Biochemist: The target is a lipoprotein, possibly just one domain of it: MSSGTGITDADGHPVTVTVTPATPGEDPASALRIGIRRTPPAGEHVWSCTPEAARELAAGLLRAAEEAENAPAGRPVTVEAGRLRRGDVRDGDRAMTVESVRTDGSTVHVTWKSGAGRSWTQAYAADAAITLKRRLPEGR

The starting minibinder is: SNMKEAMDALFFLADTLLDLVESGKISEREAQRIATDFVKFLRRQGYKDARKSIDLKFPPRGNQ

The predicted pose of the binder on its target:
């Protein structure tokens, strides 16, 4: 009966999307939860919407997937100081962005820029391990 | 990791020193000396990847 795109689990059952309010007693402005459920064997749970609402949901899911794929937040990347590039953002209590890198043998002089626009230059061993929160893709 | 913590501490110190210089409570030379001494302290504590130098970027003096 359904002719739309079917999202199915590994067993082939339809996947439905639900929106539920946050836990009772929480501020109504709290984030809504989006649940994904398989249809129970004892019956169907049907959520229906207009075609327009369905298109908006699809767009939202695509944005969320893209954000998840592009976000470094789940796992910081460790690189050697000699491999730092302009625009790299370190992982730490203070978000510092690489403004420039100058390599001098086994020593790398990295100029860091803060969110407030201050900067300073620190020398590291070229093989020093530096953890990044985010690294821009090269040559998109 | 020790590197991440040392960098956090050094960046916090650098911001604090720049605040103190901008407010006139210490000189640029004093701020640079304190930052350099902290890097030396980190090296004594076994943080080998730090080199002995740090160069703070102070605002241009022409405003004074």
């Amino acid at each position: 009966m359904s002719s739309g795109t079917g999202i199915t689990d590994a067993d082939g059952h339809p996947v439905t999307v639900t929106v539920t309010p946050a836990t009772p007693g929480e501020d109504p402005a709290s984030a809504l939860r989006i649940g994904i459920r398989r249809t129970p064997p004892a019956g169907e749970h049907v959520w229906s919407c207009t075609p327009e609402a369905a298109r908006e949901l699809a767009a939202g899911l695509l944005r969320a997937a893209e954000e998840a794929e592009n976000a470094p937040a789940g796992r910081p990347v460790t690189v050697e100081a000699g491999r730092l590039r302009r625009g790299d953002v370190r992982d730490g209590d203070r978000a510092m962005t690489v403004e420039s890198v100058r390599t001098d043998g086994s020593t790398v002089h990295v100029t860091w820029k803060s969110g407030a626009g201050r900067s300073w230059t620190q020398a590291y061993a070229a093989d020093a391990a530096i953890t990044l929160k985010r690294r821009l893709p090269e040559g998109r | 990791s020790n590197m991440k913590e040392a960098m956090d501490a050094l960046f916090f110190l650098a911001d604090t020193l720049l605040d103190l210089v901008e407010s006139g409570k210490i000189s640029e030379r004093e701020a640079q000396r304190i930052a350099t001494d902290f890097v030396k302290f980190l090296r004594r504590q076994g943080y080998k990847d730090a080199r002995k130098s740090i160069d703070l970027k102070f605002p241009p003096r022409g405003n004074q």

Structural biologist: Every structure and binding outcome here is predicted rather than measured.

Biochemist: The first candidate carries F11I and L18Y in the binder's first helix. F11 rests against target R90, M96, W112 and W120, and L18 against target R118 and W120. Is it a stronger binder than the starting design, our template, or a weaker one?

Structural biologist: A weaker one, by prediction. No reliable pose emerges. Isoleucine may cover that broad patch less well than a ring, but either edit could be responsible.

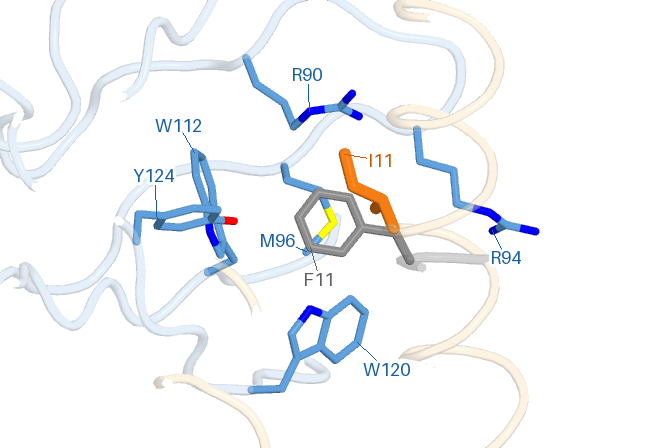
F11I laid onto the earlier pose near target R90, M96, W112 and W120, with the old side chain gray, the new one orange and target residues blue. The close-ups each come from a single predicted structure, whose polar contacts are dashed; a bond that most other predictions lack is treated as absent in the text.

Biochemist: Binder K57, in a loop, touches target S119 and shares a backbone hydrogen bond with it. So if I introduce K57H, does binding go down?

Structural biologist: Yes, predicted binding drops. The complex is too uncertain for its contacts to explain why.

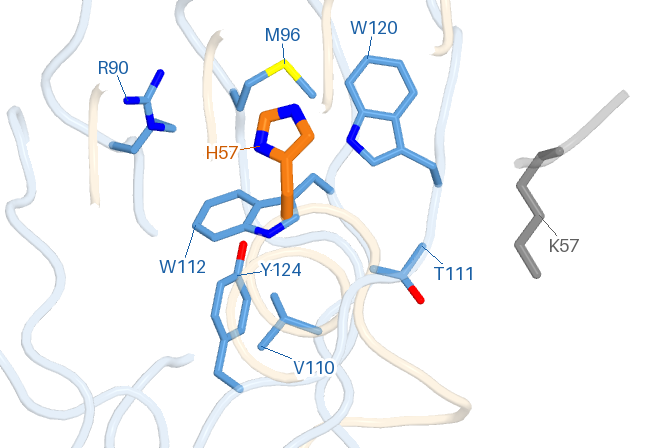
K57H laid onto the earlier pose, with target T111, W112 and W120.

Biochemist: Binder D8, in the first helix, forms a salt bridge with target R90. It also touches target G92 and D93, hydrogen-bonding to the latter's backbone despite their like charges. Is binding impaired by D8L?

Structural biologist: Yes, it is predicted to be impaired, with no dependable pose. Losing the salt bridge and hydrogen bond probably outweighs any relief from charge repulsion.

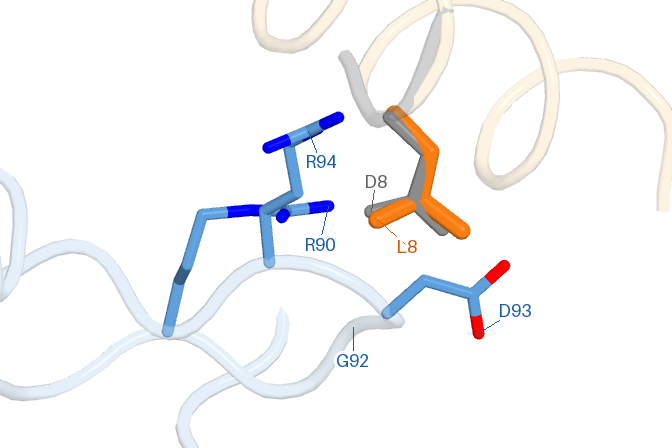
D8L laid onto the earlier pose, with target R90, G92 and D93.

Biochemist: A turn earlier, binder K4 lies against target D91 and G92 and has a backbone hydrogen bond with R90. If the binder carried K4Y, would binding get stronger?

Structural biologist: No, it is expected to weaken instead. The placement is uncertain, but a bulky ring may suit that spot beside an aspartate less well than a flexible, positive lysine.

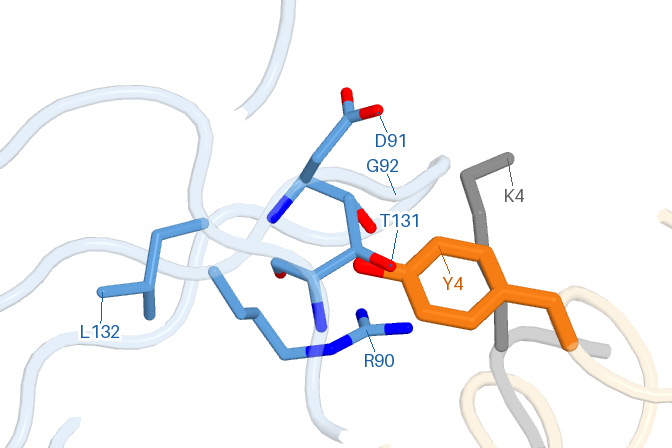
K4Y laid onto the earlier pose, with target R90, D91 and G92.

Biochemist: Back to binder L18, which contacts target R118 and W120. Evaluate L18F: better binder, worse binder, or equivalent?

Structural biologist: A far better binder in the prediction, and it becomes the template. F18 keeps both partners. Its flat ring probably fits tryptophan's indole and arginine's planar guanidinium group better than branched leucine does.

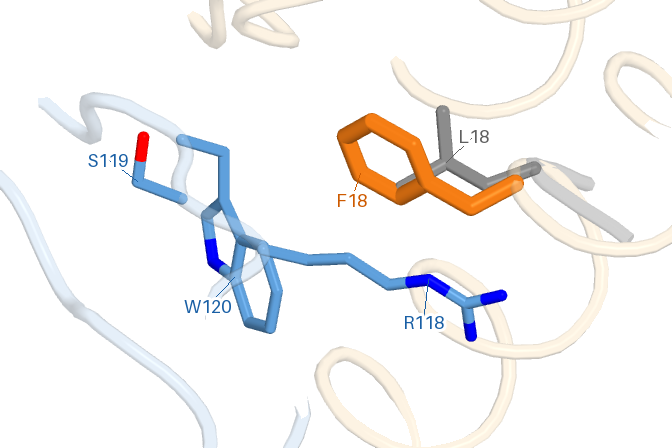
L18F with target R118, S119 and W120.

Biochemist: In the binder's loops, A50 grazes target Q122, A123 and Y124, while K57 bonds to the target's S119 backbone and touches S119 and W120. Could you help me understand how A50V with K57V affects recognition?

Structural biologist: Predicted recognition suffers badly, leaving no convincing pose. Valine branches close to the backbone and might restrict either loop, though the two effects cannot be separated.

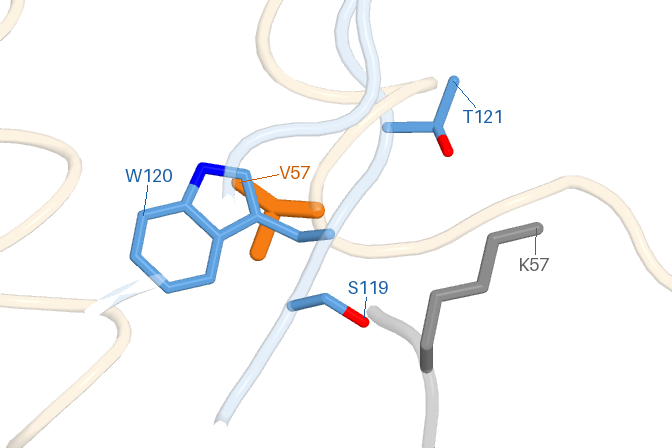
K57V laid onto the earlier pose, with target S119, W120 and T121.

Biochemist: L56, on the binder's strand, leans on target W120. Which better describes L56K: stronger than the template, or weaker?

Structural biologist: Much weaker, as modelled. With no trustworthy pose, I can only infer that a charged lysine is a poor substitute for leucine's hydrophobic contact with the indole.

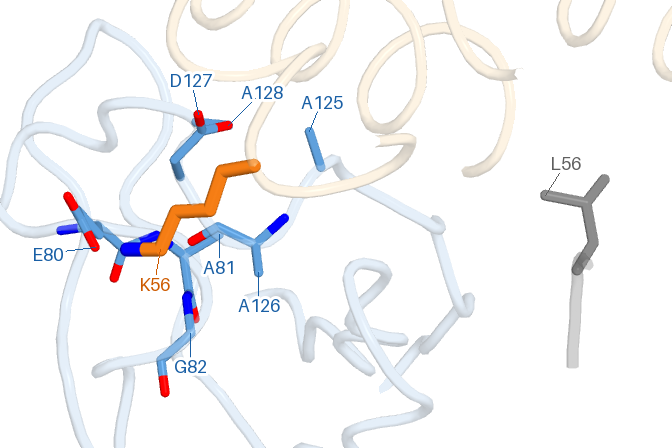
L56K laid onto the earlier pose, with target E80, A125, D127 and A128.

Biochemist: Binder D15, in the first helix, forms salt bridges with target R94 and R118, plus a backbone hydrogen bond with R118. If I introduce D15P, does binding go down?

Structural biologist: Yes, computed binding drops sharply, and no clear arrangement emerges. Proline removes the charge that pairs with both arginines and probably distorts the helix too.

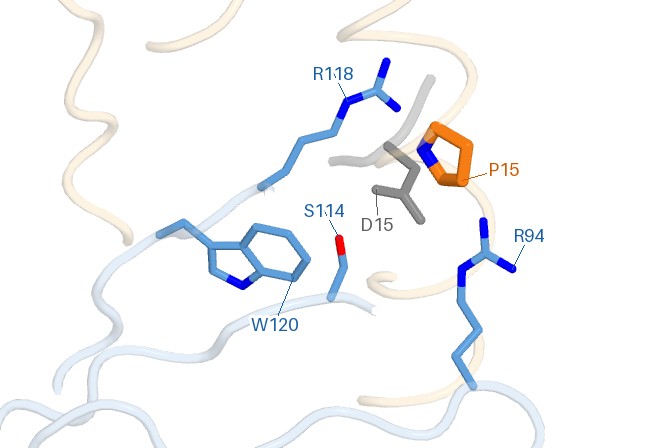
D15P laid onto the earlier pose, with target R94, R118 and W120.

Biochemist: V39, in the binder's second helix, brushes target Q122. Binder loop residue D49 shares a backbone hydrogen bond with target A125, touches A128 and sits near negatively charged D127. Is binding impaired by V39I with D49V?

Structural biologist: Yes, severely, in the prediction. I39 still brushes target Q122, while V49 now contacts target Y124. Binder K48 gains a salt bridge to target D127, and binder A50 takes over R51's backbone bond to target A123, but R51 also loses its bonds to target T107 and Q122. The loop appears to shift unfavorably, though neither edit is isolated.

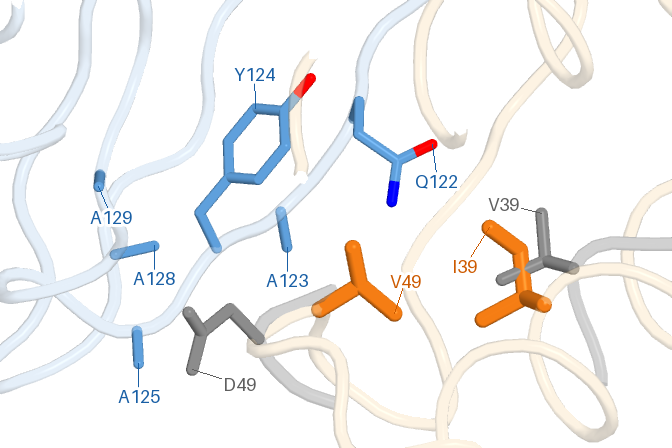
D49V and V39I with target Q122, Y124, A125 and A128.

Biochemist: Binder strand residue D55 pairs backbones with target T121. Binder K57 does so with target S119, also touching W120. If the binder carried D55V and K57H, would binding get stronger?

Structural biologist: Yes, it is predicted to strengthen, and both edits join L18F in the template. The backbone bonds and packing persist, and H57 adds a hydrogen bond to target T121. That may help, as may valine's preference for strands. Since K57H alone fares worse in the starting design, any benefit from it seems to depend on V55 or F18.

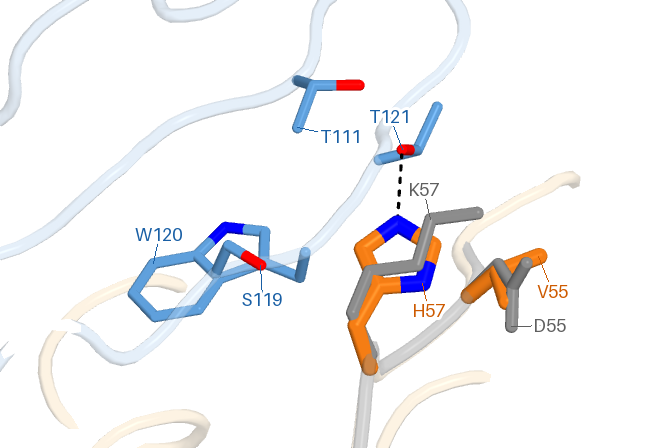
K57H and D55V with target S119, W120 and T121.

Biochemist: Binder D19, in the first helix, has a salt bridge to target R118. Evaluate D19Y: better, worse, or equivalent?

Structural biologist: A far worse binder, by prediction, without a reliable pose. Neutral tyrosine cannot keep the salt bridge, which is the likely cost.

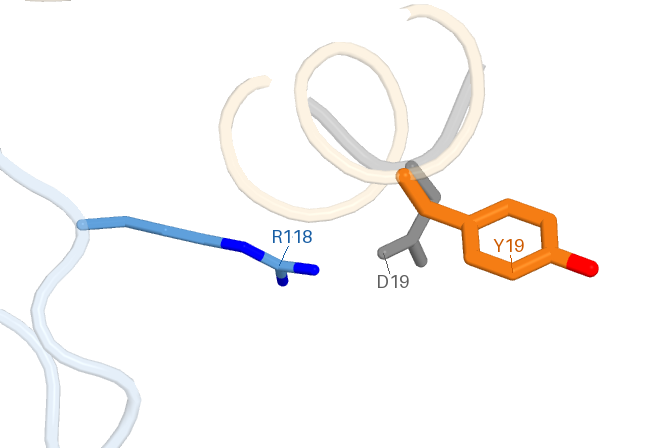
D19Y with target R118.

Biochemist: On the binder's strand, I54 rests on target W120 and V55 pairs backbones with target T121. I wonder what I54S with V55Y does to recognition.

Structural biologist: Modelled recognition looks essentially the same, so the template stays. S54 hydrogen-bonds to target W120 and Q122, and Y55 keeps the backbone bond. Among other shifts, binder F18 loses contact with target W120 while binder M7 gains one with target Y124, so gains and losses may cancel.

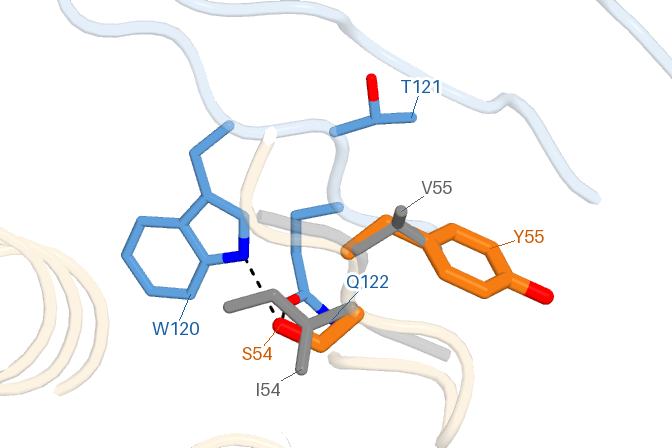
I54S and V55Y with target W120, T121 and Q122.

Biochemist: Binder D49 bonds to target A125's backbone and touches A128, and binder V55 bonds to target T121's backbone. Does D49I with V55S make a stronger binder or a weaker one?

Structural biologist: A much weaker one, as computed. S55 keeps its bond, but I49 only skims target Q122 and A123, and binder R51 loses its hydrogen bonds to target T107, Q122 and A123. The resemblance to the D49V candidate suggests that a branched hydrophobic residue here displaces the loop, although both candidates carry a second edit.

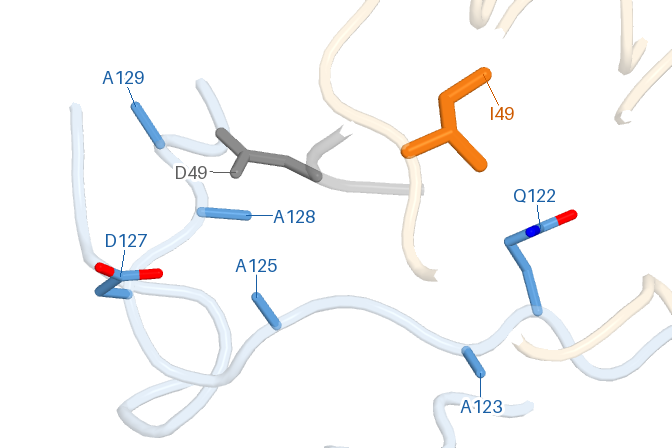
D49I with target Q122, A123, A125 and A128.

Biochemist: Binder R51, in that loop, has those hydrogen bonds and lies against target A123, Y124 and A125. So if I introduce R51P, does binding go down?

Structural biologist: No, predicted binding goes up, and R51P enters the template. P51 nestles against target Q122 and Y124. Binder K52 now hydrogen-bonds to target T107, and binder D49 to target A129's backbone, though binder M7 loses contact with target R90 and W112. Proline may hold the loop in a shape that positions its neighbors well.

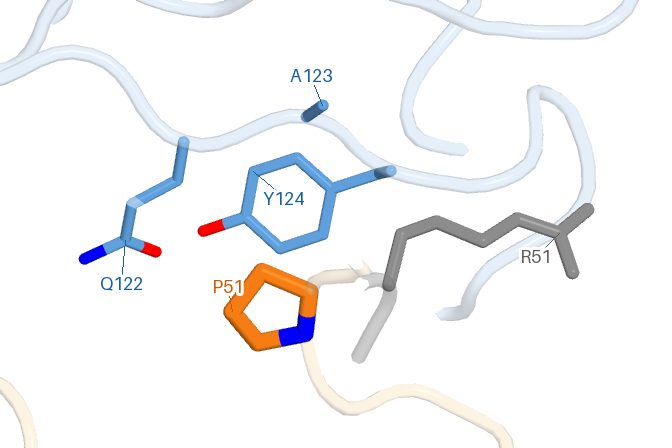
R51P, with the old binder laid onto the new pose, beside target Q122, A123 and Y124.

Biochemist: In the binder's first helix, L10 just reaches target Q122, and F18 sits against target R118 and W120. With L10H and F18Q, would binding get stronger?

Structural biologist: No, it is expected to weaken greatly. H10 hydrogen-bonds to target Q122. Q18 still touches target R118 and bonds to S119's backbone, but leaves W120. The new polar bonds probably cannot replace the aromatic packing, though H10 may contribute to the loss.

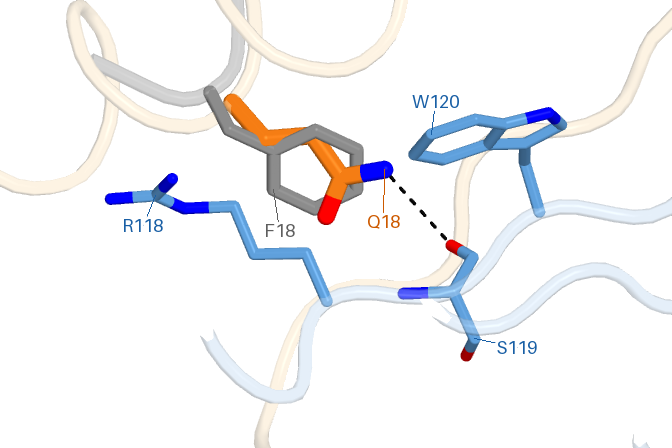
F18Q with target R118, S119 and W120.

Biochemist: Binder D8 pairs with target R90 and touches D93, while binder L56 contacts target W120. Evaluate D8P with L56I: better, worse, or equivalent?

Structural biologist: Far worse, in the prediction. P8 hardly reaches target R90, and I56 only grazes target S119 and W120. The lost salt bridge, looser packing and a proline within the helix could each contribute.

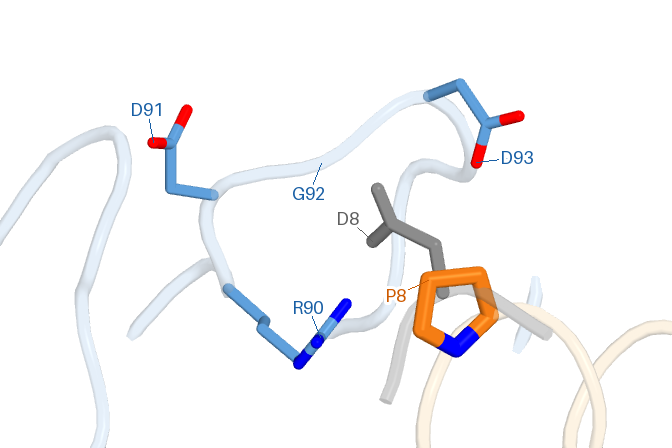
D8P with target R90, D91, G92 and D93.

Biochemist: Binder F11 now contacts target R90, R94, M96, W112, W120 and Q122. Is binding impaired by F11L?

Structural biologist: Yes, modelled binding is impaired. L11 retains target R90, M96 and W120 but loses the others, and binder L56 slips off W120. Leucine seems too small to fill the site.

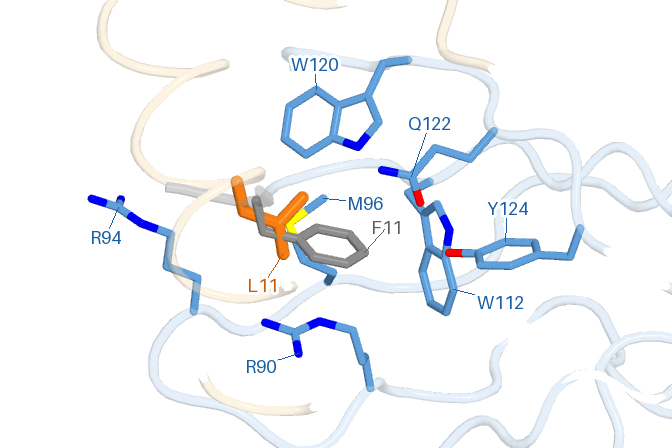
F11L with target R90, M96, W112 and W120.

Biochemist: Alongside F11 in that site, consider binder strand residue K52, which hydrogen-bonds to target T107, pairs backbones with A123 and touches A125. Can you help me understand the effect of F11Y with K52L?

Structural biologist: Predicted recognition suffers. Y11 hydrogen-bonds to target Q122 and Y124 but loses R94 and W112. L52 keeps the backbone bond and lies against target A123 and Y124, giving up T107. A shifted ring or the missing lysine bond could be responsible.

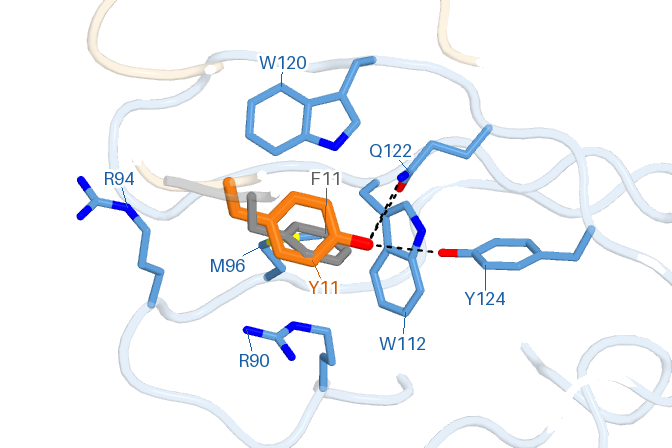
F11Y with target W112, W120, Q122 and Y124.

Biochemist: Binder F18 contacts target R118 and W120, and binder D19 has its salt bridge to R118. Which describes F18E with D19Q: stronger than the template, or weaker?

Structural biologist: Much weaker, by prediction. E18 forms a salt bridge with target R118 and both touches and hydrogen-bonds to W120. However, Q19 scarcely meets R118, and binder H57 loses its backbone bond to target S119. Moving the charge apparently does not make up for losing the ring and the original bridge.

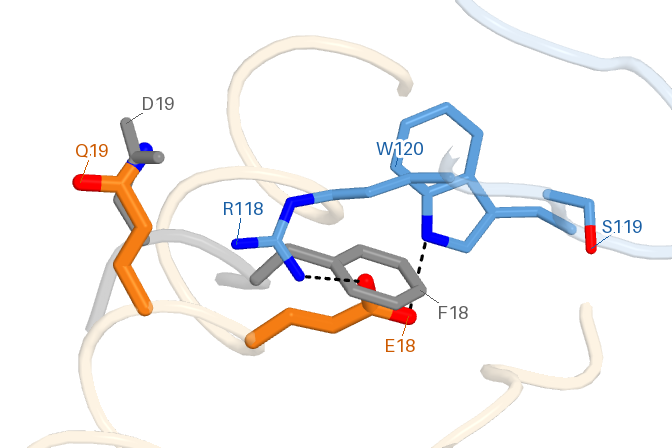
F18E and D19Q with target R118, S119 and W120.

Biochemist: Which design comes out best overall?

Structural biologist: The one carrying L18F, R51P, D55V and K57H. It is predicted to bind far better than the start, with a confidently modelled interface.

Its sequence is: SNMKEAMDALFFLADTLFDLVESGKISEREAQRIATDFVKFLRRQGYKDAPKSIVLHFPPRGNQ

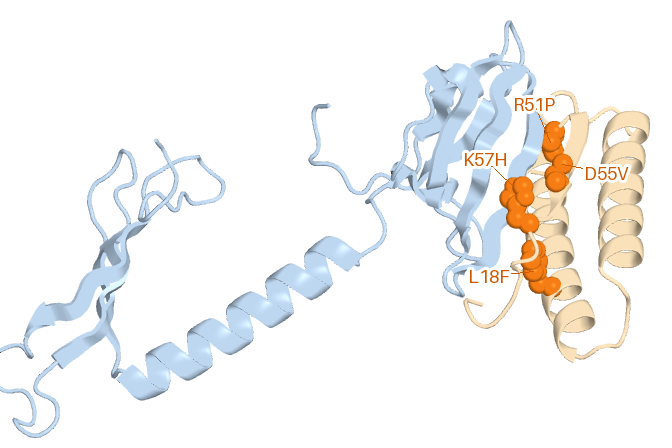
The whole final complex, with the target pale blue, the binder pale orange and side chains that differ from the start as orange spheres.

Biochemist: So what does this target want from a binder?

Structural biologist: The predictions favor a helix with phenylalanine at binder positions 11 and 18, both against target W120. They also favor acidic side chains facing the target's arginines: binder D8 for R90, D15 for R94 and R118, and D19 for R118.

Beside the helix, they favor a strand pairing backbones with target S119, T121 and A123, with binder L56 against target W120 and binder V55 and H57 together. Binder positions 54 and 55 have some latitude, accepting serine and tyrosine as a pair. In the preceding binder loop, proline is favored at 51, and D49 appears worth keeping.

The predictions argue against shrinking either phenylalanine, removing those acidic groups, placing lysine at 56 or tyrosine at 4, and putting proline in the first helix. They also suggest that a new hydrogen bond should be weighed against the packing it costs.